# Substitutions in a nanobody against a molybdopterin converting factor subunit

The starting design is a nanobody modelled against one face of the molybdopterin converting factor small subunit from Actinomycetes, with its CDR2 loop on the target's strands and CDR3 along the tail.

Target sequence: MTVTVRYFAGARAAAGVDTENRDAATLDELVGQIVGDHGEKLERVLTACSFLVDGTTTRDRSLSLAPGTVVDVLPPFAGG

Starting design: QVQLVESGGGLVQPGGSLRLSCAASGFTLIIEIMGWYRQAPGKQRELVARFAEGYEPIYADSVKGRFTISGDNAKNTVYLQMNSLKPEDTAVYYCNAILSDPDGPDVLFQYWGQGTQVTVSS

Numbering is sequential along each chain and follows no antibody scheme. Every structure and every effect on binding here is computed, not measured.

The binder's Ile33, Ala52 and Tyr55 gather around target Phe8, and its Arg50 forms a salt bridge with target Asp72. In CDR3, Leu108 hydrogen bonds backbone to backbone with target Pro76 and Ala78. Each step makes substitutions in the best design so far.

## Step 1: Ala52Pro/Tyr55Leu

What do a proline and a leucine do in CDR2?

Result: The modelled interaction gets much weaker, and no reliable pose emerges. Ala52 originally touches target Phe8, while Tyr55 lies against target Arg6, Phe8 and Asp18 and hydrogen bonds to the backbone of Tyr7 and Asp18. Leucine lacks the ring and hydroxyl, and proline may distort the loop.

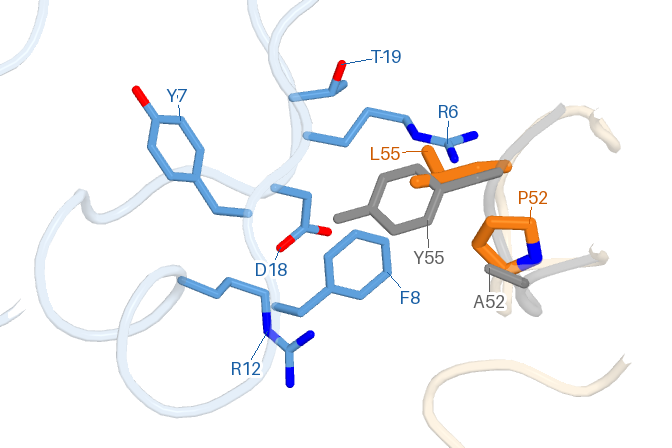
Tyr55Leu/Ala52Pro near target Arg6, Phe8 and Asp18, with old side chains gray, new ones orange and target residues blue. Throughout, dashed lines are the polar contacts of just the one model drawn; the text goes by what most predictions agree on, which may be fewer bonds.

## Step 2: Ile33Met/Leu108Val/Phe109Tyr

How does the design respond to conservative changes in CDR1 and CDR3?

Result: It is expected to be a stronger binder, and all three substitutions carry forward. Ile33 touches only target Phe8, whereas the longer, flexible Met33 also reaches Leu52, Asp72 and Leu74. Val108 gives up target Leu74 but keeps the backbone bonds, and Tyr109 rests on target Ala78 as phenylalanine does. Binder Arg50 loses its salt bridge but also its proximity to the like-charged target Arg6. Methionine's reach may help, though it is not tested alone.

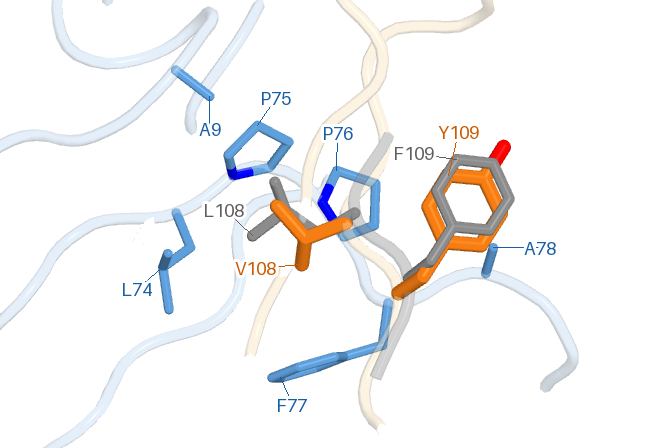
Leu108Val/Phe109Tyr beside target Leu74 through Ala78.

## Step 3: Arg50Leu/Tyr55Arg/Val108Glu/Gln110Tyr

What follows from rearranging charges across CDR2 and CDR3?

Result: Predicted binding falls sharply, and the nanobody cannot be placed with confidence. Arg55 would bring positive charge near target Arg6, and Glu108 would put an acid against nonpolar target Pro75 and Phe77. Either could be costly.

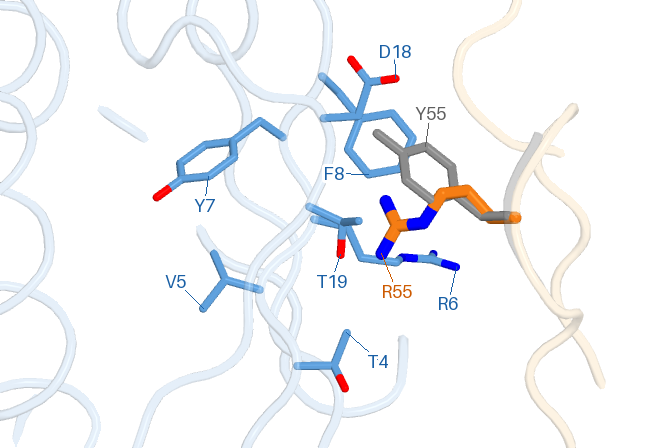
Tyr55Arg, laid onto the earlier design's pose, near target Arg6, Phe8 and Asp18.

## Step 4: Glu32Asp/Tyr55Val/Ile58Leu/Val108Ala

How do mostly shorter side chains fare across the three loops?

Result: A much weaker binder is expected. Val55 retains only target Arg6, losing Phe8, Asp18 and the hydrogen bonds. Asp32 lets go of target Ala9, and Leu58 of target Val70, while Ala108 keeps valine's partners. Thinner packing over the strands is a likely cause.

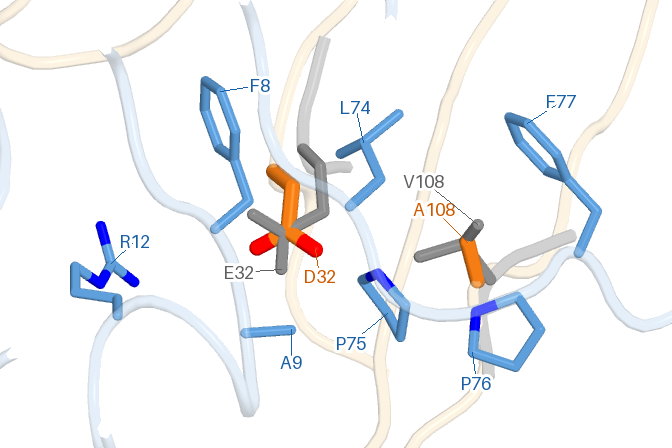
Val108Ala/Glu32Asp near target Phe8, Ala9, Pro75 and Phe77.

## Step 5: Tyr55Val/Glu56Ser/Ile98Phe/Asp106Glu

What if CDR2 side chains shrink while those in CDR3 grow?

Result: The modelled interaction weakens greatly. Phe98 adds target Leu52 and Leu74 to isoleucine's contact with Phe77, and Ser56 preserves the backbone bond to target Arg6. However, Val55 again holds only that arginine, and Glu106 merely grazes the tail. Extra hydrophobic contact apparently does not offset the losses.

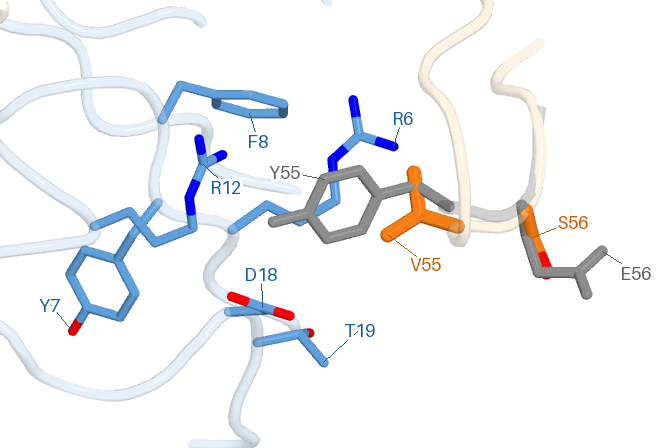
Tyr55Val/Glu56Ser near target Arg6, Phe8 and Asp18.

## Step 6: Arg50Lys/Glu56Tyr/Asp106Asn

What happens when CDR2 and CDR3 each lose an acid and arginine becomes lysine?

Result: Predicted binding is about the same, so the step 2 design stays. Lys50 still touches target Gly55, and Asn106 target Pro75. Tyr56 bonds to target Arg6 through its backbone, as glutamate does, which may explain why so different a side chain is tolerated.

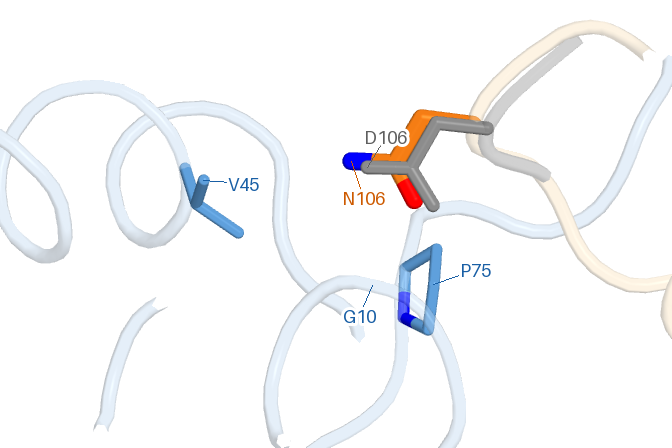
Asp106Asn near target Gly10 and Pro75.

## Step 7: Met33Asp/Ala52Val/Asp106Leu

What comes of an acid in CDR1 and larger nonpolar groups in CDR2 and CDR3?

Result: The design is expected to bind far more weakly, with no dependable pose. Asp33 would replace methionine's packing on target Phe8, Leu52 and Leu74 with a charge near target Asp72, probably a poor match. Val52 may also crowd target Phe8.

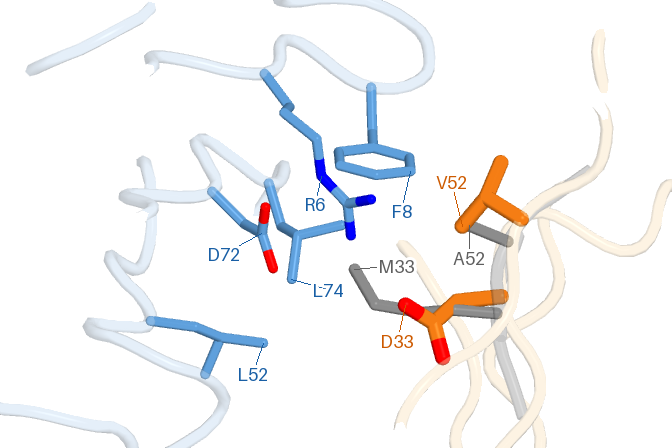
Met33Asp/Ala52Val near target Phe8, Leu52, Asp72 and Leu74.

## Step 8: Glu32Met/Arg50Ser/Asp103Pro/Gln110Met

How does removing a charge from each loop, with another methionine in CDR3, affect the design?

Result: The modelled interaction gets stronger, making this the best design so far. Met32 keeps target Phe8 and trades Ala9 for Pro75, while Met110 takes over glutamine's place on target Phe77. Ser50 only brushes target Arg6, and position 103 has no lasting contact before or after. Framework Tyr37 and Leu47 gain packing on target Gly55 and Asp54, respectively, although Met33 and Tyr55 lose some contact. Methionine plausibly suits the nonpolar surfaces, but the credit is shared.

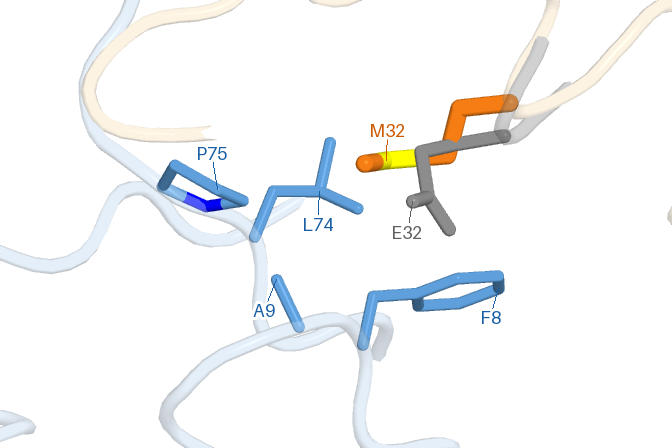
Glu32Met near target Phe8, Ala9, Leu74 and Pro75.

## Step 9: Val107Leu/Val108Met

What is the effect of lengthening neighbouring CDR3 side chains?

Result: A weaker binder is predicted. Leu107 adds target Pro76 to its contact with Ala78, and Met108 spreads onto target Leu74 and Pro76 with its backbone bonds intact. Binder Met32 loses target Pro75, but the contacts do not clearly explain the decline.

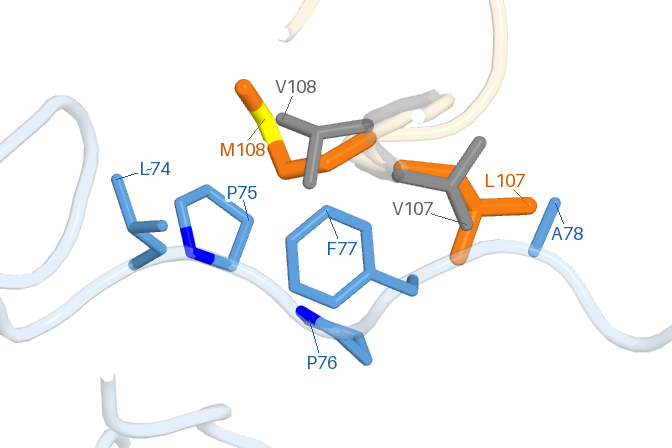
Val108Met/Val107Leu along target Leu74 through Ala78.

## Step 10: Met32Gly/Gly54Arg/Ile58Leu/Ile98Trp

How does the design take a redistribution of bulk among its loops?

Result: Modelled binding drops steeply, and the pose becomes uncertain. Gly32 has no side chain to cover target Phe8 and Pro75, and Trp98 may be too large beside target Phe77. Arg54 and Leu58 could also unsettle CDR2, so the cause remains open.

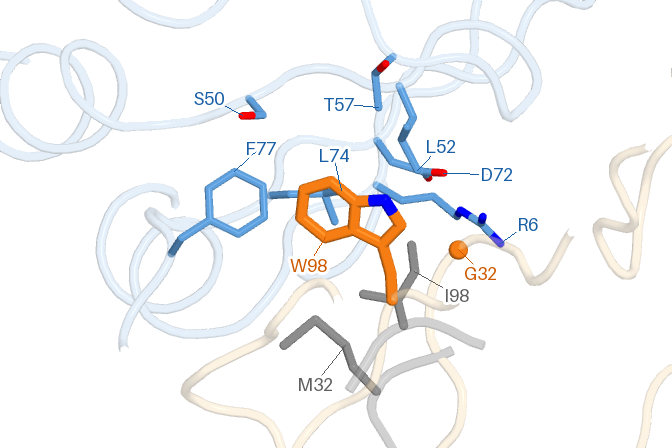
Ile98Trp/Met32Gly with target Leu52, Leu74 and Phe77.

## Step 11: Ile58Pro/Asp106Ser

What do proline in CDR2 and serine in CDR3 bring?

Result: The design is expected to be a far weaker binder and finds no reliable placement. Ile58 lies against target Arg6 and Val70, whereas Asp106 hardly meets the tail. Proline is the likelier cause, since it removes that branched side chain and constrains the backbone.

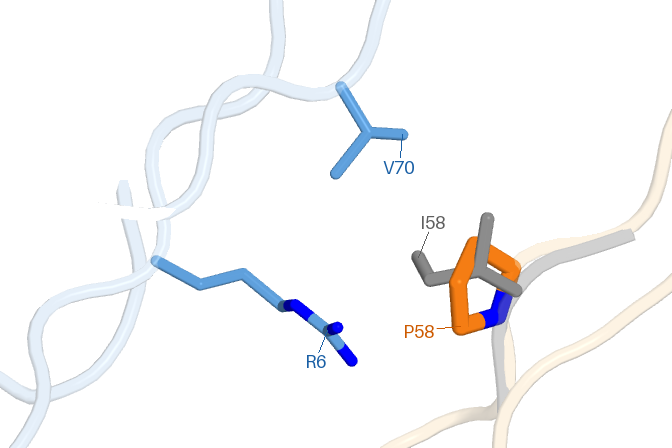
Ile58Pro, laid onto the earlier design's pose, beside target Arg6 and Val70.

## Step 12: Tyr55Trp/Glu56Leu/Val107Ile/Val108Thr

How does a larger ring fare alongside three other CDR2 and CDR3 changes?

Result: The modelled interaction becomes much weaker. Trp55 still covers target Arg6, Phe8 and Asp18, but loses tyrosine's hydrogen bonds to target Tyr7 and Arg12. Thr108 swaps packing on target Pro75 for a hydrogen bond to its backbone, while Leu56 and Ile107 keep their predecessors' partners. An aromatic ring alone may not suffice at 55.

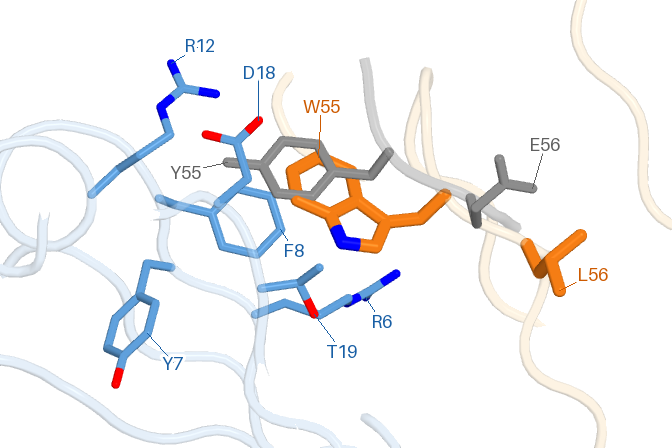
Tyr55Trp/Glu56Leu near target Arg6, Tyr7, Phe8, Arg12 and Asp18.

## Step 13: Glu56Ile/Val107Asn/Val108Leu

What happens with isoleucine in CDR2 and an asparagine and leucine pair in CDR3?

Result: Expected binding is far weaker. Asn107 only skims target Ala78, where valine sits firmly. Leu108 reaches target Leu74 but loses the backbone bond to Pro76, and position 56 remains marginal. A looser hold on the tail may be responsible.

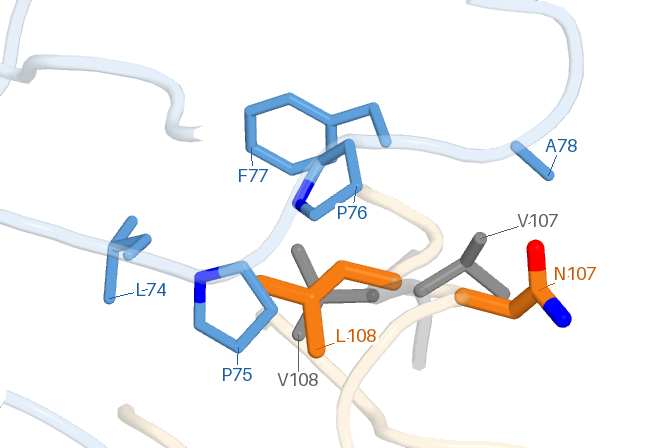
Val108Leu/Val107Asn along target Leu74 through Ala78.

## Step 14: Ser100Gly/Asp106His

What do glycine and histidine do within CDR3?

Result: The design is expected to be a stronger binder, and both substitutions are kept. Neither residue at 100 touches the target steadily, and His106 grazes target Pro75 and Pro76 just as aspartate does. Binder Met33 regains target Asp72, while Met32 loses target Pro75. These contacts do not explain the gain, which might reflect loop shape or charge.

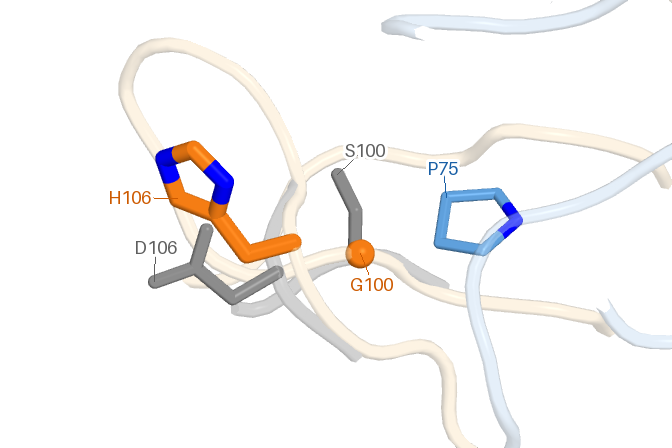
Asp106His/Ser100Gly with target Pro75.

## Step 15: Met33His/Tyr55Leu/Val108Thr/Tyr109Ile

What if both tyrosines turn aliphatic and the other two sites become more polar?

Result: The modelled interaction is much weaker, with no trustworthy pose. His33 replaces a flexible, nonpolar contact with target Phe8 and Leu52, and Leu55 cannot supply tyrosine's hydroxyl. Thr108 and Ile109 alter the residues holding the tail, so several parts of the interface may suffer together.

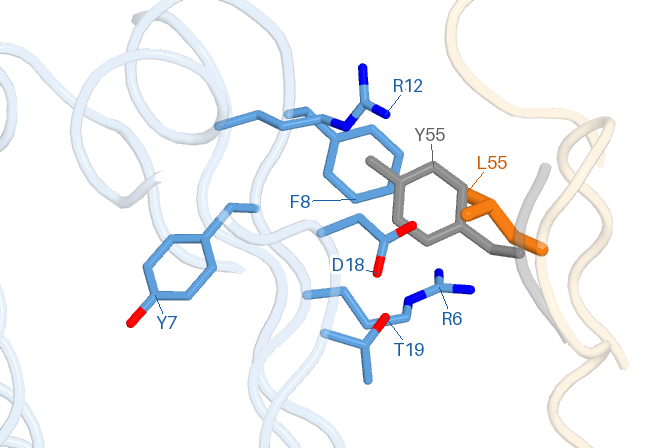
Tyr55Leu, laid onto the earlier design's pose, near target Arg6, Phe8 and Asp18.

## Step 16: Tyr55Leu/Glu56Tyr/Ile58Gln/Val108Asp

What follows from shifting the CDR2 tyrosine along by one position and making 58 and 108 polar?

Result: Predicted binding declines greatly, and the placement is unreliable. Tyr56 is tolerated in step 6, but probably cannot stand in for Tyr55. Gln58 and Asp108 would also bring polar groups to target Val70 and Phe77, respectively.

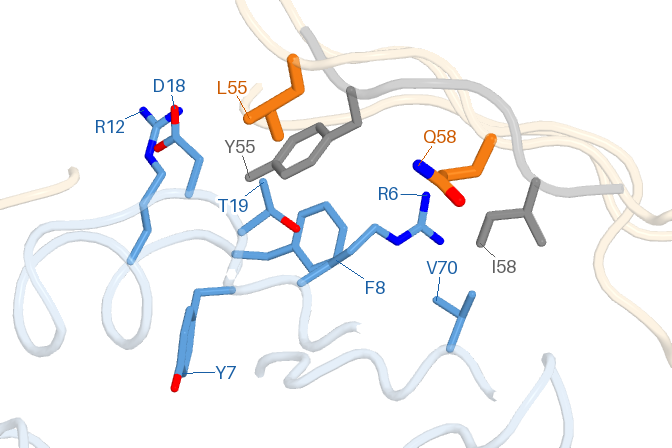
Tyr55Leu/Ile58Gln near target Arg6, Phe8, Asp18 and Val70.

## Step 17: Met33Ile/Gly100Ser/His106Asp/Val108Leu

How does the design respond when these positions return to their starting residues?

Result: It is expected to be a much weaker binder. Ile33 keeps target Phe8 and touches Leu74, but loses Leu52 and Asp72. Leu108 adds target Leu74, and binder Glu56 loses its backbone bond to target Arg6. Ser100 and Asp106 remain peripheral. The decline supports the earlier substitutions as a group without singling one out.

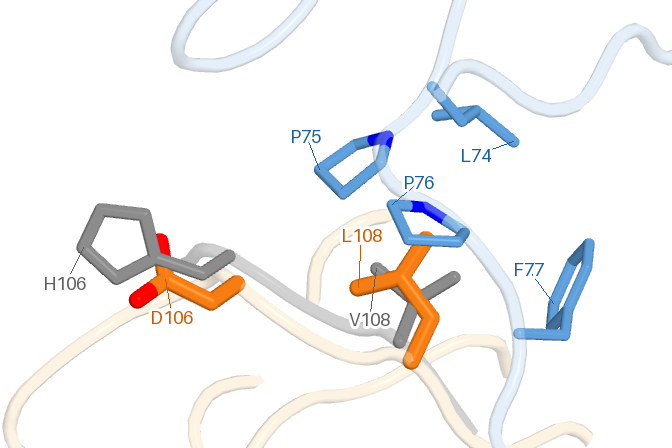
Val108Leu/His106Asp beside target Leu74 through Phe77.

## What this target wants from a binder

The best design overall combines steps 2, 8 and 14. It has a confidently modelled interface and is predicted to bind far more strongly than the start.

Final design: QVQLVESGGGLVQPGGSLRLSCAASGFTLIIMMMGWYRQAPGKQRELVASFAEGYEPIYADSVKGRFTISGDNAKNTVYLQMNSLKPEDTAVYYCNAILGDPPGPHVVYMYWGQGTQVTVSS

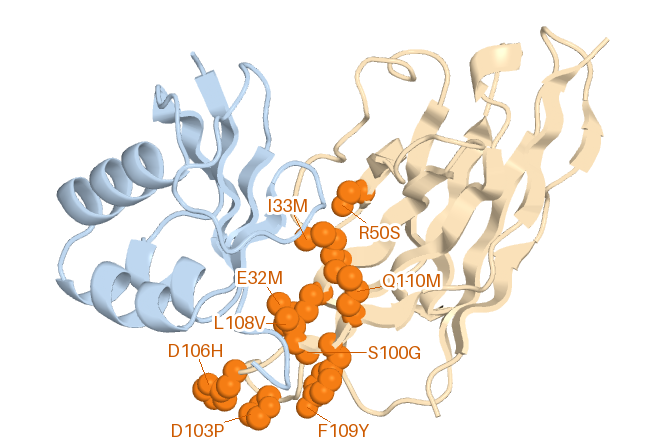
The whole final complex, with the target pale blue, the binder pale orange and side chains that differ from the start as orange spheres.

Around target Phe8, the predictions favor flexible, nonpolar methionines at binder positions 32 and 33, a small Ala52, and Tyr55, which combines ring packing with a hydrogen bond to the target Tyr7 backbone. Ile58 covers target Arg6 and Val70, while framework Tyr37 and Leu47 meet the target's Asp54 and Gly55 loop. Every variant replacing Tyr55 or Ile58 is predicted to be much weaker, though each carries other substitutions too.

Along the target's tail, the predictions favor a compact, nonpolar Val108 with backbone bonds to Pro76 and Ala78. Binder Ile98 and Met110 rest on target Phe77, and Tyr109 on target Ala78. Binder positions 50, 56 and 106 accept some variation, and the starting salt bridge appears dispensable.

The predictions disfavor designs with prolines at binder positions 52 or 58, acids at 33 or 108, or longer side chains at 107 and 108. Added contacts alone do not guarantee a stronger modelled interaction.